A protein surface made of strands and helices poses a double problem: a partner must satisfy the backbone's hydrogen-bonding groups while fitting the greasy and charged side chains around them. The site studied here, on a nucleotidyltransferase from Acinetobacter, was such a surface. Every structure and binding outcome below was computed, with nothing measured experimentally.

Target sequence: MDGDFDFVSYDLDKMFGLLAKSNPTVLEWVRAHIVYFNAFPEWQGFRDGLLERIDYSALYHHYLSLAKGGMKVMQTADNFTYKKVFYSIRGLMSAELATQEQMPELLITDLFAQVNAIDPLRHWAEDYLEIKKQQKEKVQLPEAEQATILNLLEHKIEQLAEKSMQKADRRASLETYLTDYSRHLKQHYYQ

Starting minibinder: MTVTVEIEDDELTVTVTDDDDDRRRRLRLDVSGYTVVLVMRDGDNFFLILADENGRFYFVKVKPR

Folding the sequences together gives this model.
Amino acid sequence: MDGDFDFVSYDLDKMFGLLAKSNPTVLEWVRAHIVYFNAFPEWQGFRDGLLERIDYSALYHHYLSLAKGGMKVMQTADNFTYKKVFYSIRGLMSAELATQEQMPELLITDLFAQVNAIDPLRHWAEDYLEIKKQQKEKVQLPEAEQATILNLLEHKIEQLAEKSMQKADRRASLETYLTDYSRHLKQHYYQ
Amino acid sequence: MTVTVEIEDDELTVTVTDDDDDRRRRLRLDVSGYTVVLVMRDGDNFFLILADENGRFYFVKVKPR
């Protein structure tokens, strides 16, 4: 161990428990597509099976909660930065894609391609990329801009709440898939 | 950008070379006691599956500083 990296580690049961809840943090493992070494020949099949069974209602609620949480934090002292605004916008865009049963892309330019071109939040997020290049992402927004962006964020939340999610109940299918696969891995690879 | 992954002498080494200026960054991880099963990347994050001596899987996310 050293101070050169940050680590997060899960055993199989913890990882699969979080996947069963469609937790977006652990879904990063499944969406990662650049493979450098693979001694697990079943990986692609597992990944494809999981992606077919994503519980988009749960995913929507996770992203919405993350965005709302970020909005609360940015309104505390000295926290209304361009970076925190961007994080909340990203969460709301991802929540919207979940309502359309689309998996949000991790790369920001790919994510923008998934979102309506005239969405004011997308335009703000595109402008943010230039601010990040100037290393100003931790600068606070002026008070007048703070009020404007909060109104846009709140309006987006209202729009999302008006969209009733029509959803297949994928929760049971996802849980069964993960339970069966966990048993398979333990029988095949565990001593 | 060019990325190489090497596993040698219980060390996982990831070398990132910027093709435009040949700048290199290297991540070294001691994996003694583990078998490396999967190494993936998305952005700056590396995602690993390791197996211990009993075959138990661990899912590890690594972000270099």

The 65-residue binder paired its fourth strand with target residues I34 to A39, and its sixth with target residues D6 to L12. Each step altered the incumbent, the best design so far, and was compared with it.

## Step 1: K63R+R65F

Binder K63 made a backbone hydrogen bond with target D6, while binder R65 lay along target G3 to D6 and formed a salt bridge with D6. Predicted binding was essentially unchanged, and the incumbent stayed. R63 kept the backbone bond, but F65 found no stable contact, suggesting that the terminal arginine's interactions were dispensable here.

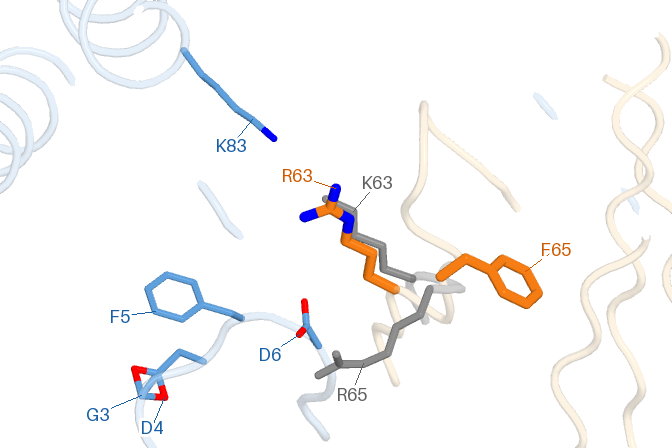
K63R+R65F near target G3, D4, F5 and D6, with old side chains gray, new ones orange and target residues blue. Here and below, any dashes link polar atoms that lie close in one sampled model; the text follows the consensus of the predictions, so the two can differ.

## Step 2: K61Q

Binder K61 paired with the backbone of target V8, rested on W29 and formed a salt bridge with E28. The variant was predicted to bind about as tightly and was not kept. Glutamine retained only the backbone bond, so the charge pair apparently contributed little.

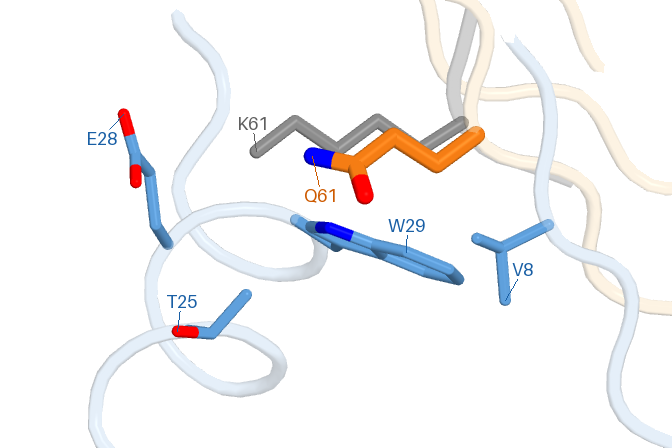
K61Q beside target V8, E28 and W29.

## Step 3: N54D+F57Y

Binder N54 made a backbone bond with target Q191. Binder F57 bonded through its backbone to target L12 and Y190, and nestled against F40, Y189 and Y190. The pair was predicted to bind more weakly and was dropped. D54 lost its hold, while Y57 traded target F40 and Y190 for packing on L12 and L185 and a hydrogen bond to the L185 backbone. Either substitution could have been responsible.

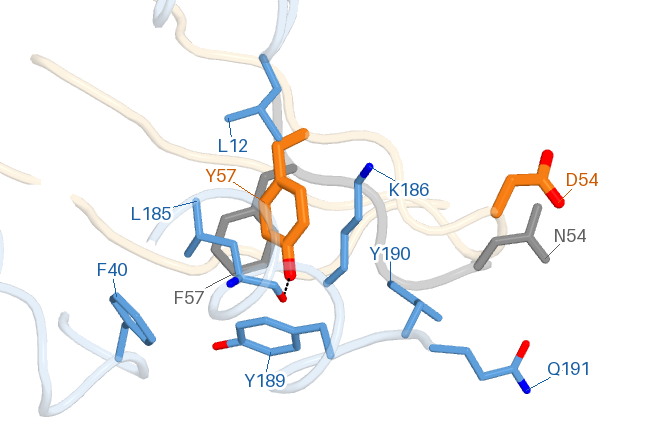
N54D+F57Y among target L12, F40, L185, Y189, Y190 and Q191.

## Step 4: F59Y

Binder F59 paired with the backbone of target Y10 and set its ring against L12, M15 and W29. With tyrosine, the design was predicted to bind far more weakly and was rejected. No reliable bound structure emerged, but these nonpolar neighbors plausibly left a hydroxyl without room or a partner.

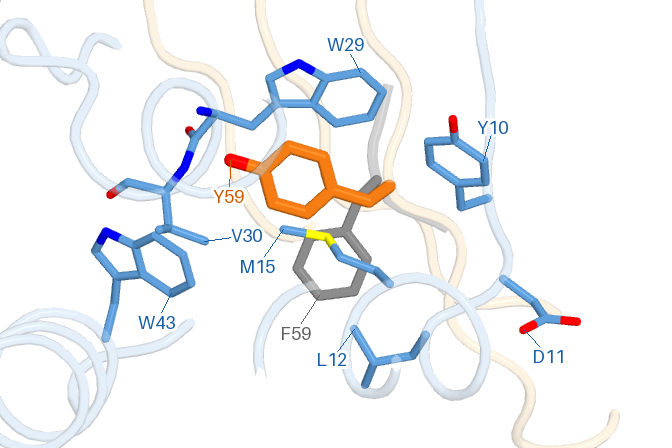
F59Y near target Y10, L12, M15 and W29.

## Step 5: L38E

Binder L38 lay against target N38 and W43. The variant was predicted to bind much more weakly and was discarded. Its placement on the target was too uncertain to interpret, though stripping water from a carboxylate beside tryptophan would probably be costly.

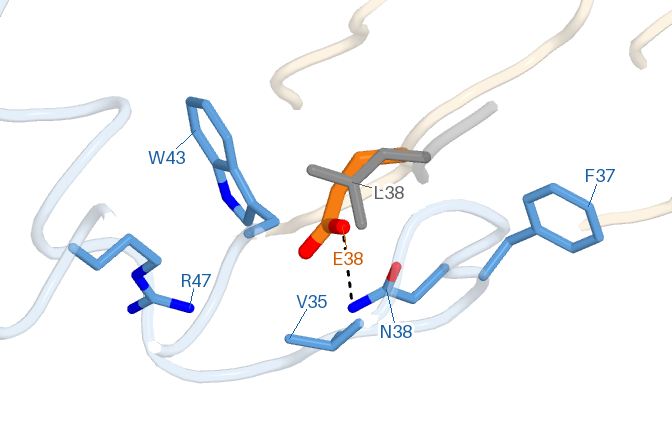
L38E near target N38 and W43.

## Step 6: F59L

Leucine replaced the binder ring that contacted target L12, M15 and W29. This design was predicted to bind far more weakly, with no trustworthy complex, and the incumbent stood. Since both tyrosine and leucine fared badly, the pocket seemed to require phenylalanine's combination of size, flatness and nonpolarity.

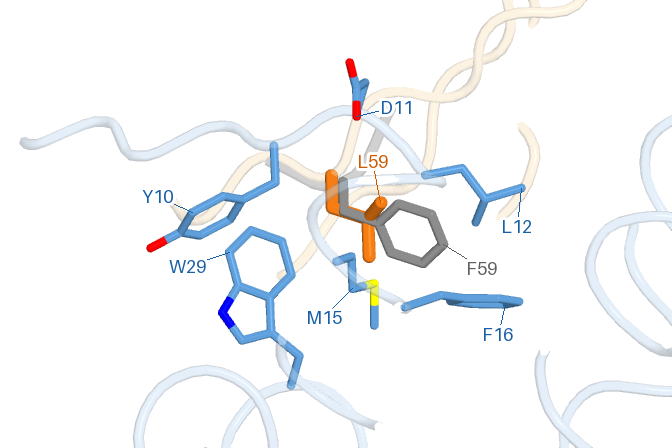
F59L near target L12, M15, F16 and W29.

## Step 7: F57Y

Binder F57, seated against target F40, Y189 and Y190, was now changed alone. The variant was predicted to bind more weakly and was set aside. Tyrosine again bonded to the target L185 backbone and left F40 and Y190, while binder N54 and R56 lost their contacts with target Q191 and Y190. F57Y alone could therefore account for step 3, probably because accommodating the hydroxyl disturbed the grip on the target's C-terminus.

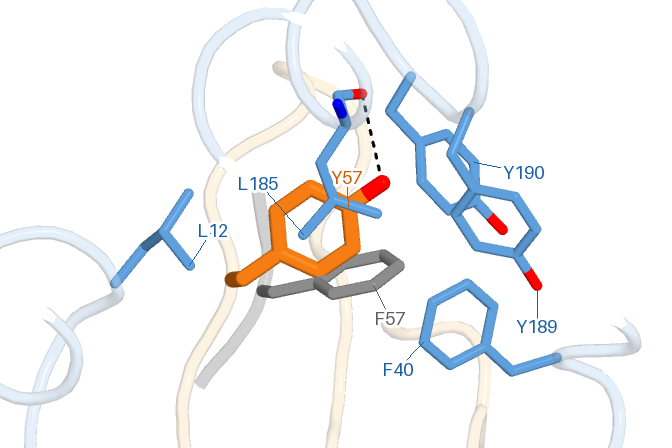
F57Y among target L12, F40, L185, Y189 and Y190.

## Step 8: V3H

Binder V3, in the first strand, rested on target Y36. The histidine variant was predicted to bind more tightly and became the incumbent. H3 only grazed Y36, but binder V14 and V16 now reached target F5, and binder R25 reached target D4. The gain may have come from a shift in how the binder sat, since histidine's own contacts did not explain it.

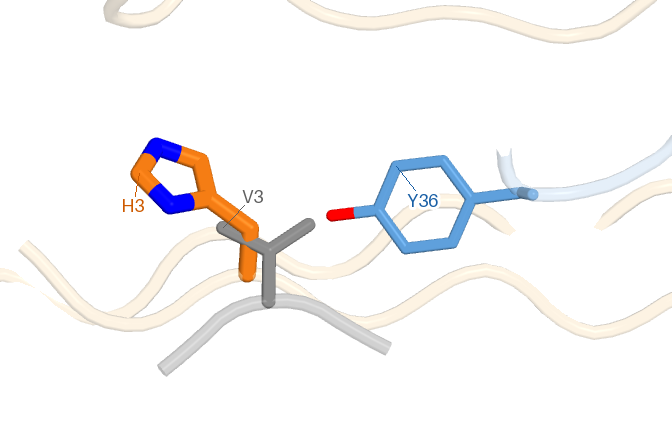
V3H beside target Y36, with the old binder superimposed on the new pose.

## Step 9: K61R

Binder K61 still contacted target V8, E28 and W29. Arginine left predicted binding about level and was not adopted. It kept V8 and W29 but lost the salt bridge. Target E28 instead hydrogen-bonded to binder N45 and lay close to the like-charged binder D42, effects that may have offset each other.

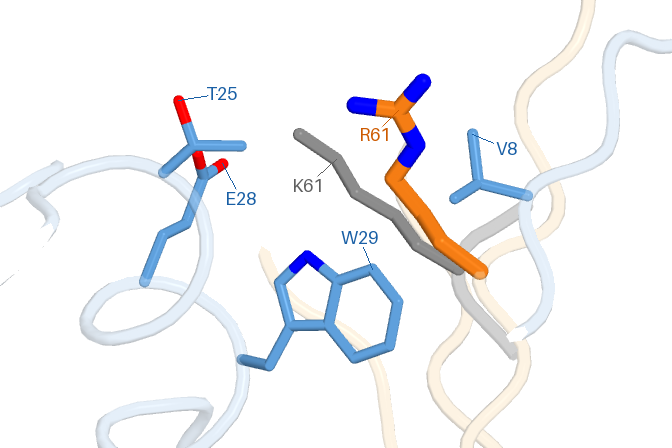
K61R beside target V8, E28 and W29.

## Step 10: V37K+D42T

Binder V37 made a backbone bond with target A39 and leaned on F40; binder D42 touched target A32 and L106. The double variant was predicted to bind more tightly and took over as incumbent. K37 added a backbone bond to target F40, whose ring was now met by binder I49. T42 kept aspartate's contacts, and binder K61 lost its salt bridge. Longer strand pairing or removal of a charge from nonpolar surroundings could have helped, but neither substitution was tested alone.

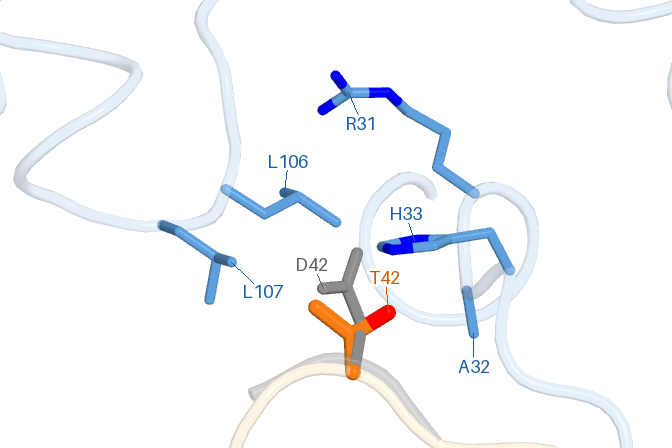
D42T near target A32 and L106.

## Step 11: N54R

Binder N54, in a loop, held target Q191 through its backbone. The variant was predicted to bind no differently, so the incumbent remained. Arginine made the same bond, which needed no side-chain atoms.

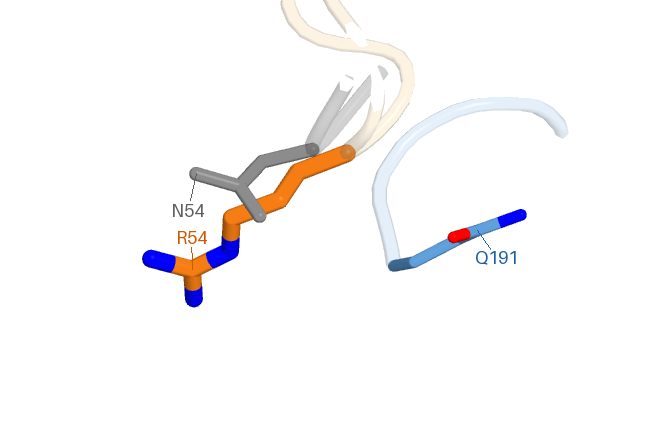
N54R beside target Q191.

## Step 12: F47L

Binder F47 touched target W29 and A32. Predicted binding hardly moved, and the substitution was not retained. Leucine kept W29 but missed A32, and binder F59 also lost touch with W29. A smaller hydrophobic group apparently sufficed at position 47.

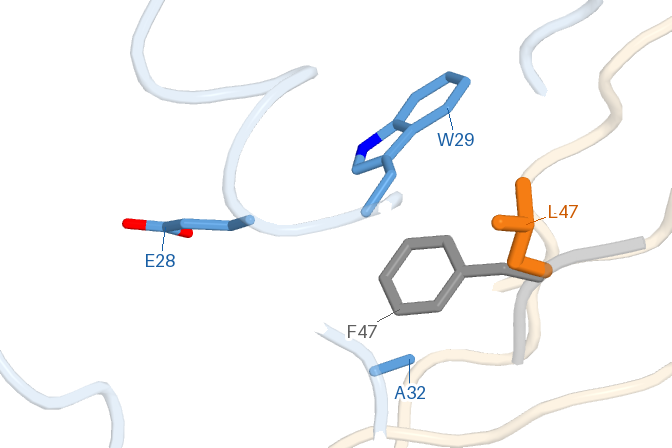
F47L near target W29 and A32.

## Step 13: K61R

In this incumbent, binder K61 contacted target V8 and W29 but no longer E28. The arginine variant was predicted to bind more tightly and became the new incumbent. R61 kept the same partners; binder V60 gained target S9, while binder F59 lost target W29. A flat guanidinium group can lie favorably on tryptophan, but the contacts did not explain why it helped here and not in step 9.

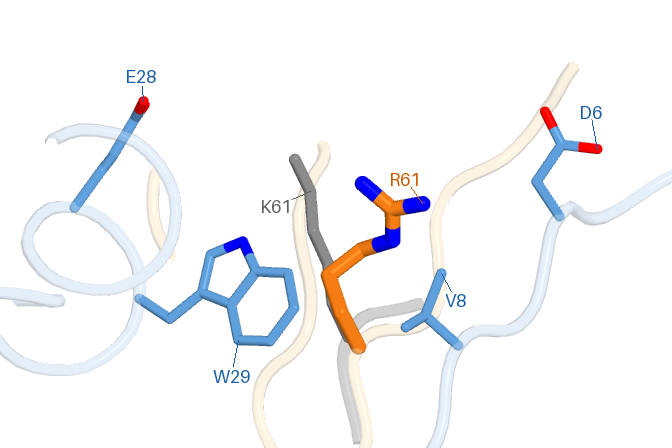
K61R near target D6, V8, E28 and W29.

## Step 14: F47L+N54R

Binder F47 now sat among target M15, W29, V30 and W43, and binder N54 still held target Q191. The combination was predicted to bind about equally well and was passed over. L47 reached only W29 and V30, and R54 preserved the backbone bond. The ring's wider reach seemed to add little.

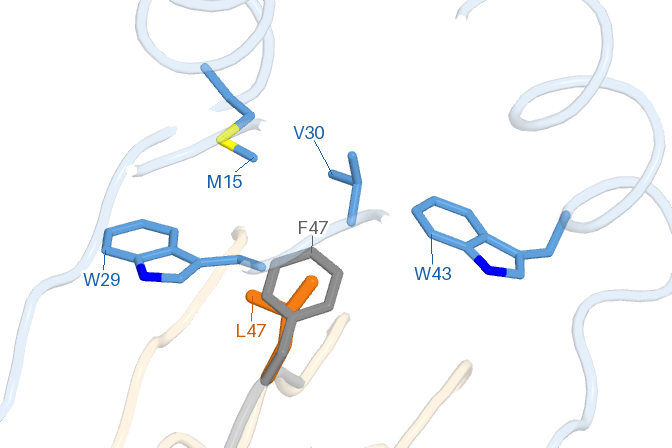
F47L among target M15, W29, V30 and W43.

## Step 15: N54R

Binder N54, backbone-bonded to target Q191, was changed alone in the current incumbent. Predicted binding again held steady, and asparagine stayed. The bond survived, and arginine's side chain found no target partner.

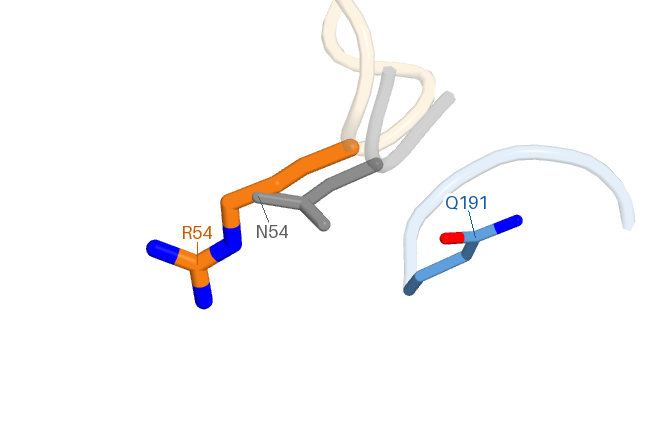
N54R next to target Q191.

## Step 16: M40Q

Binder M40 packed against target A32, V35 and W43. The variant was predicted to bind comparably and did not displace the incumbent. Glutamine preserved that packing and added hydrogen bonds to target W43 and the backbones of W29 and V30. These may merely have repaid the cost of burying an amide, and the backbone bond between binder F57 and target L12 was lost.

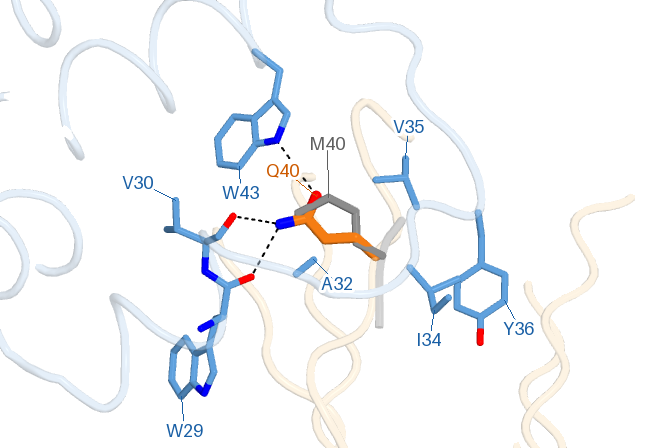
M40Q among target W29, V30, A32, V35 and W43.

## Step 17: M40Q+N54R

Binder M40, against target A32, V35 and W43, was changed together with binder N54, bonded to target Q191. The pair was predicted to bind much as before and was not carried forward. Q40 repeated its hydrogen bonds and R54 kept Q191, with no sign that the substitutions reinforced each other.

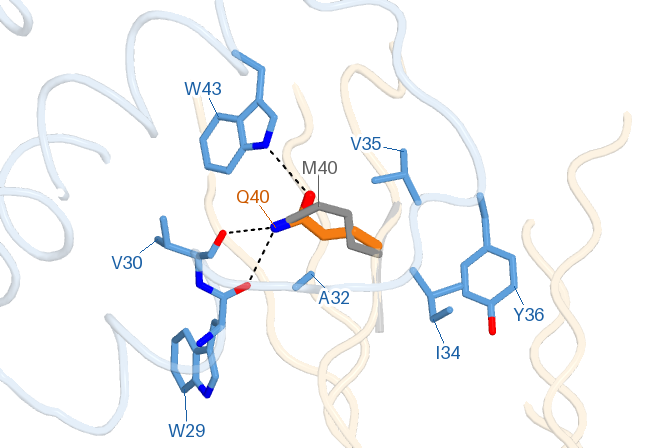
M40Q near target W29, V30, A32, V35 and W43.

## Step 18: P64A

Binder P64 rested on target F5. Alanine made no appreciable difference to predicted binding, and proline stayed. A64 still touched F5, suggesting that a methyl group was enough.

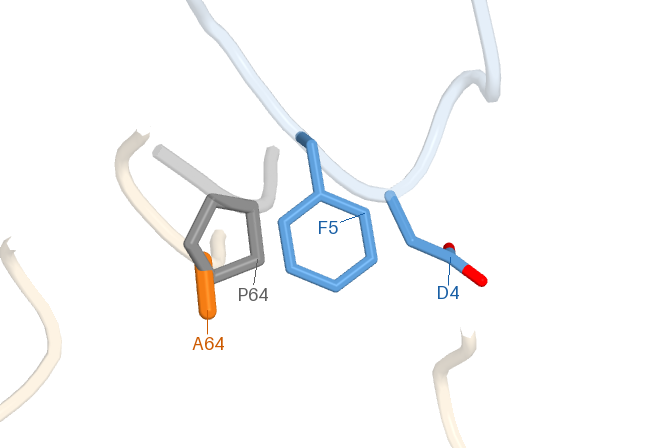
P64A beside target D4 and F5.

## What the predictions favored

The best design was the incumbent from step 13, carrying V3H+V37K+D42T+K61R. It was predicted to bind far more tightly than the starting design, with a confidently modelled interface.

Final sequence: MTHTVEIEDDELTVTVTDDDDDRRRRLRLDVSGYTVKLVMRTGDNFFLILADENGRFYFVRVKPR

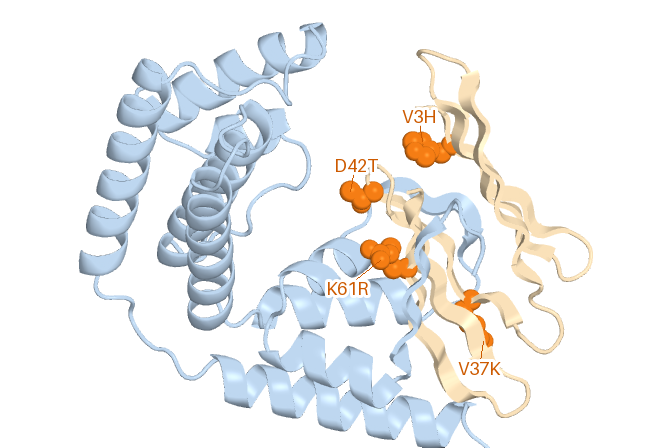
The final complex, with the target pale blue, the binder pale orange and the substituted side chains as orange spheres.

The predictions favored a binder that paired its backbone with both target strands, through positions 37, 39 and 41 on one side and 57, 59, 61 and 63 on the other, with well-fitted nonpolar side chains between them. The most demanding positions tested were binder F59 against target L12 and M15, binder L38 against target W43, and binder F57 among target F40, Y189 and Y190. The changes to avoid were a hydroxyl on either phenylalanine, a smaller aliphatic group at 59 and an acid at 38.

Around that core, the models preferred histidine at binder position 3, lysine at 37 together with threonine at 42, and, once those were present, arginine at 61 against target W29. Binder position 47 accepted a smaller hydrophobic residue, 40 an amide with hydrogen-bonding partners, and 54 and 63 to 65 were tolerant of the substitutions tried, N54D remaining unresolved. Extra side-chain hydrogen bonds did not by themselves improve predicted binding, and salt bridges proved expendable; the predictions depended most on the fit of the nonpolar core.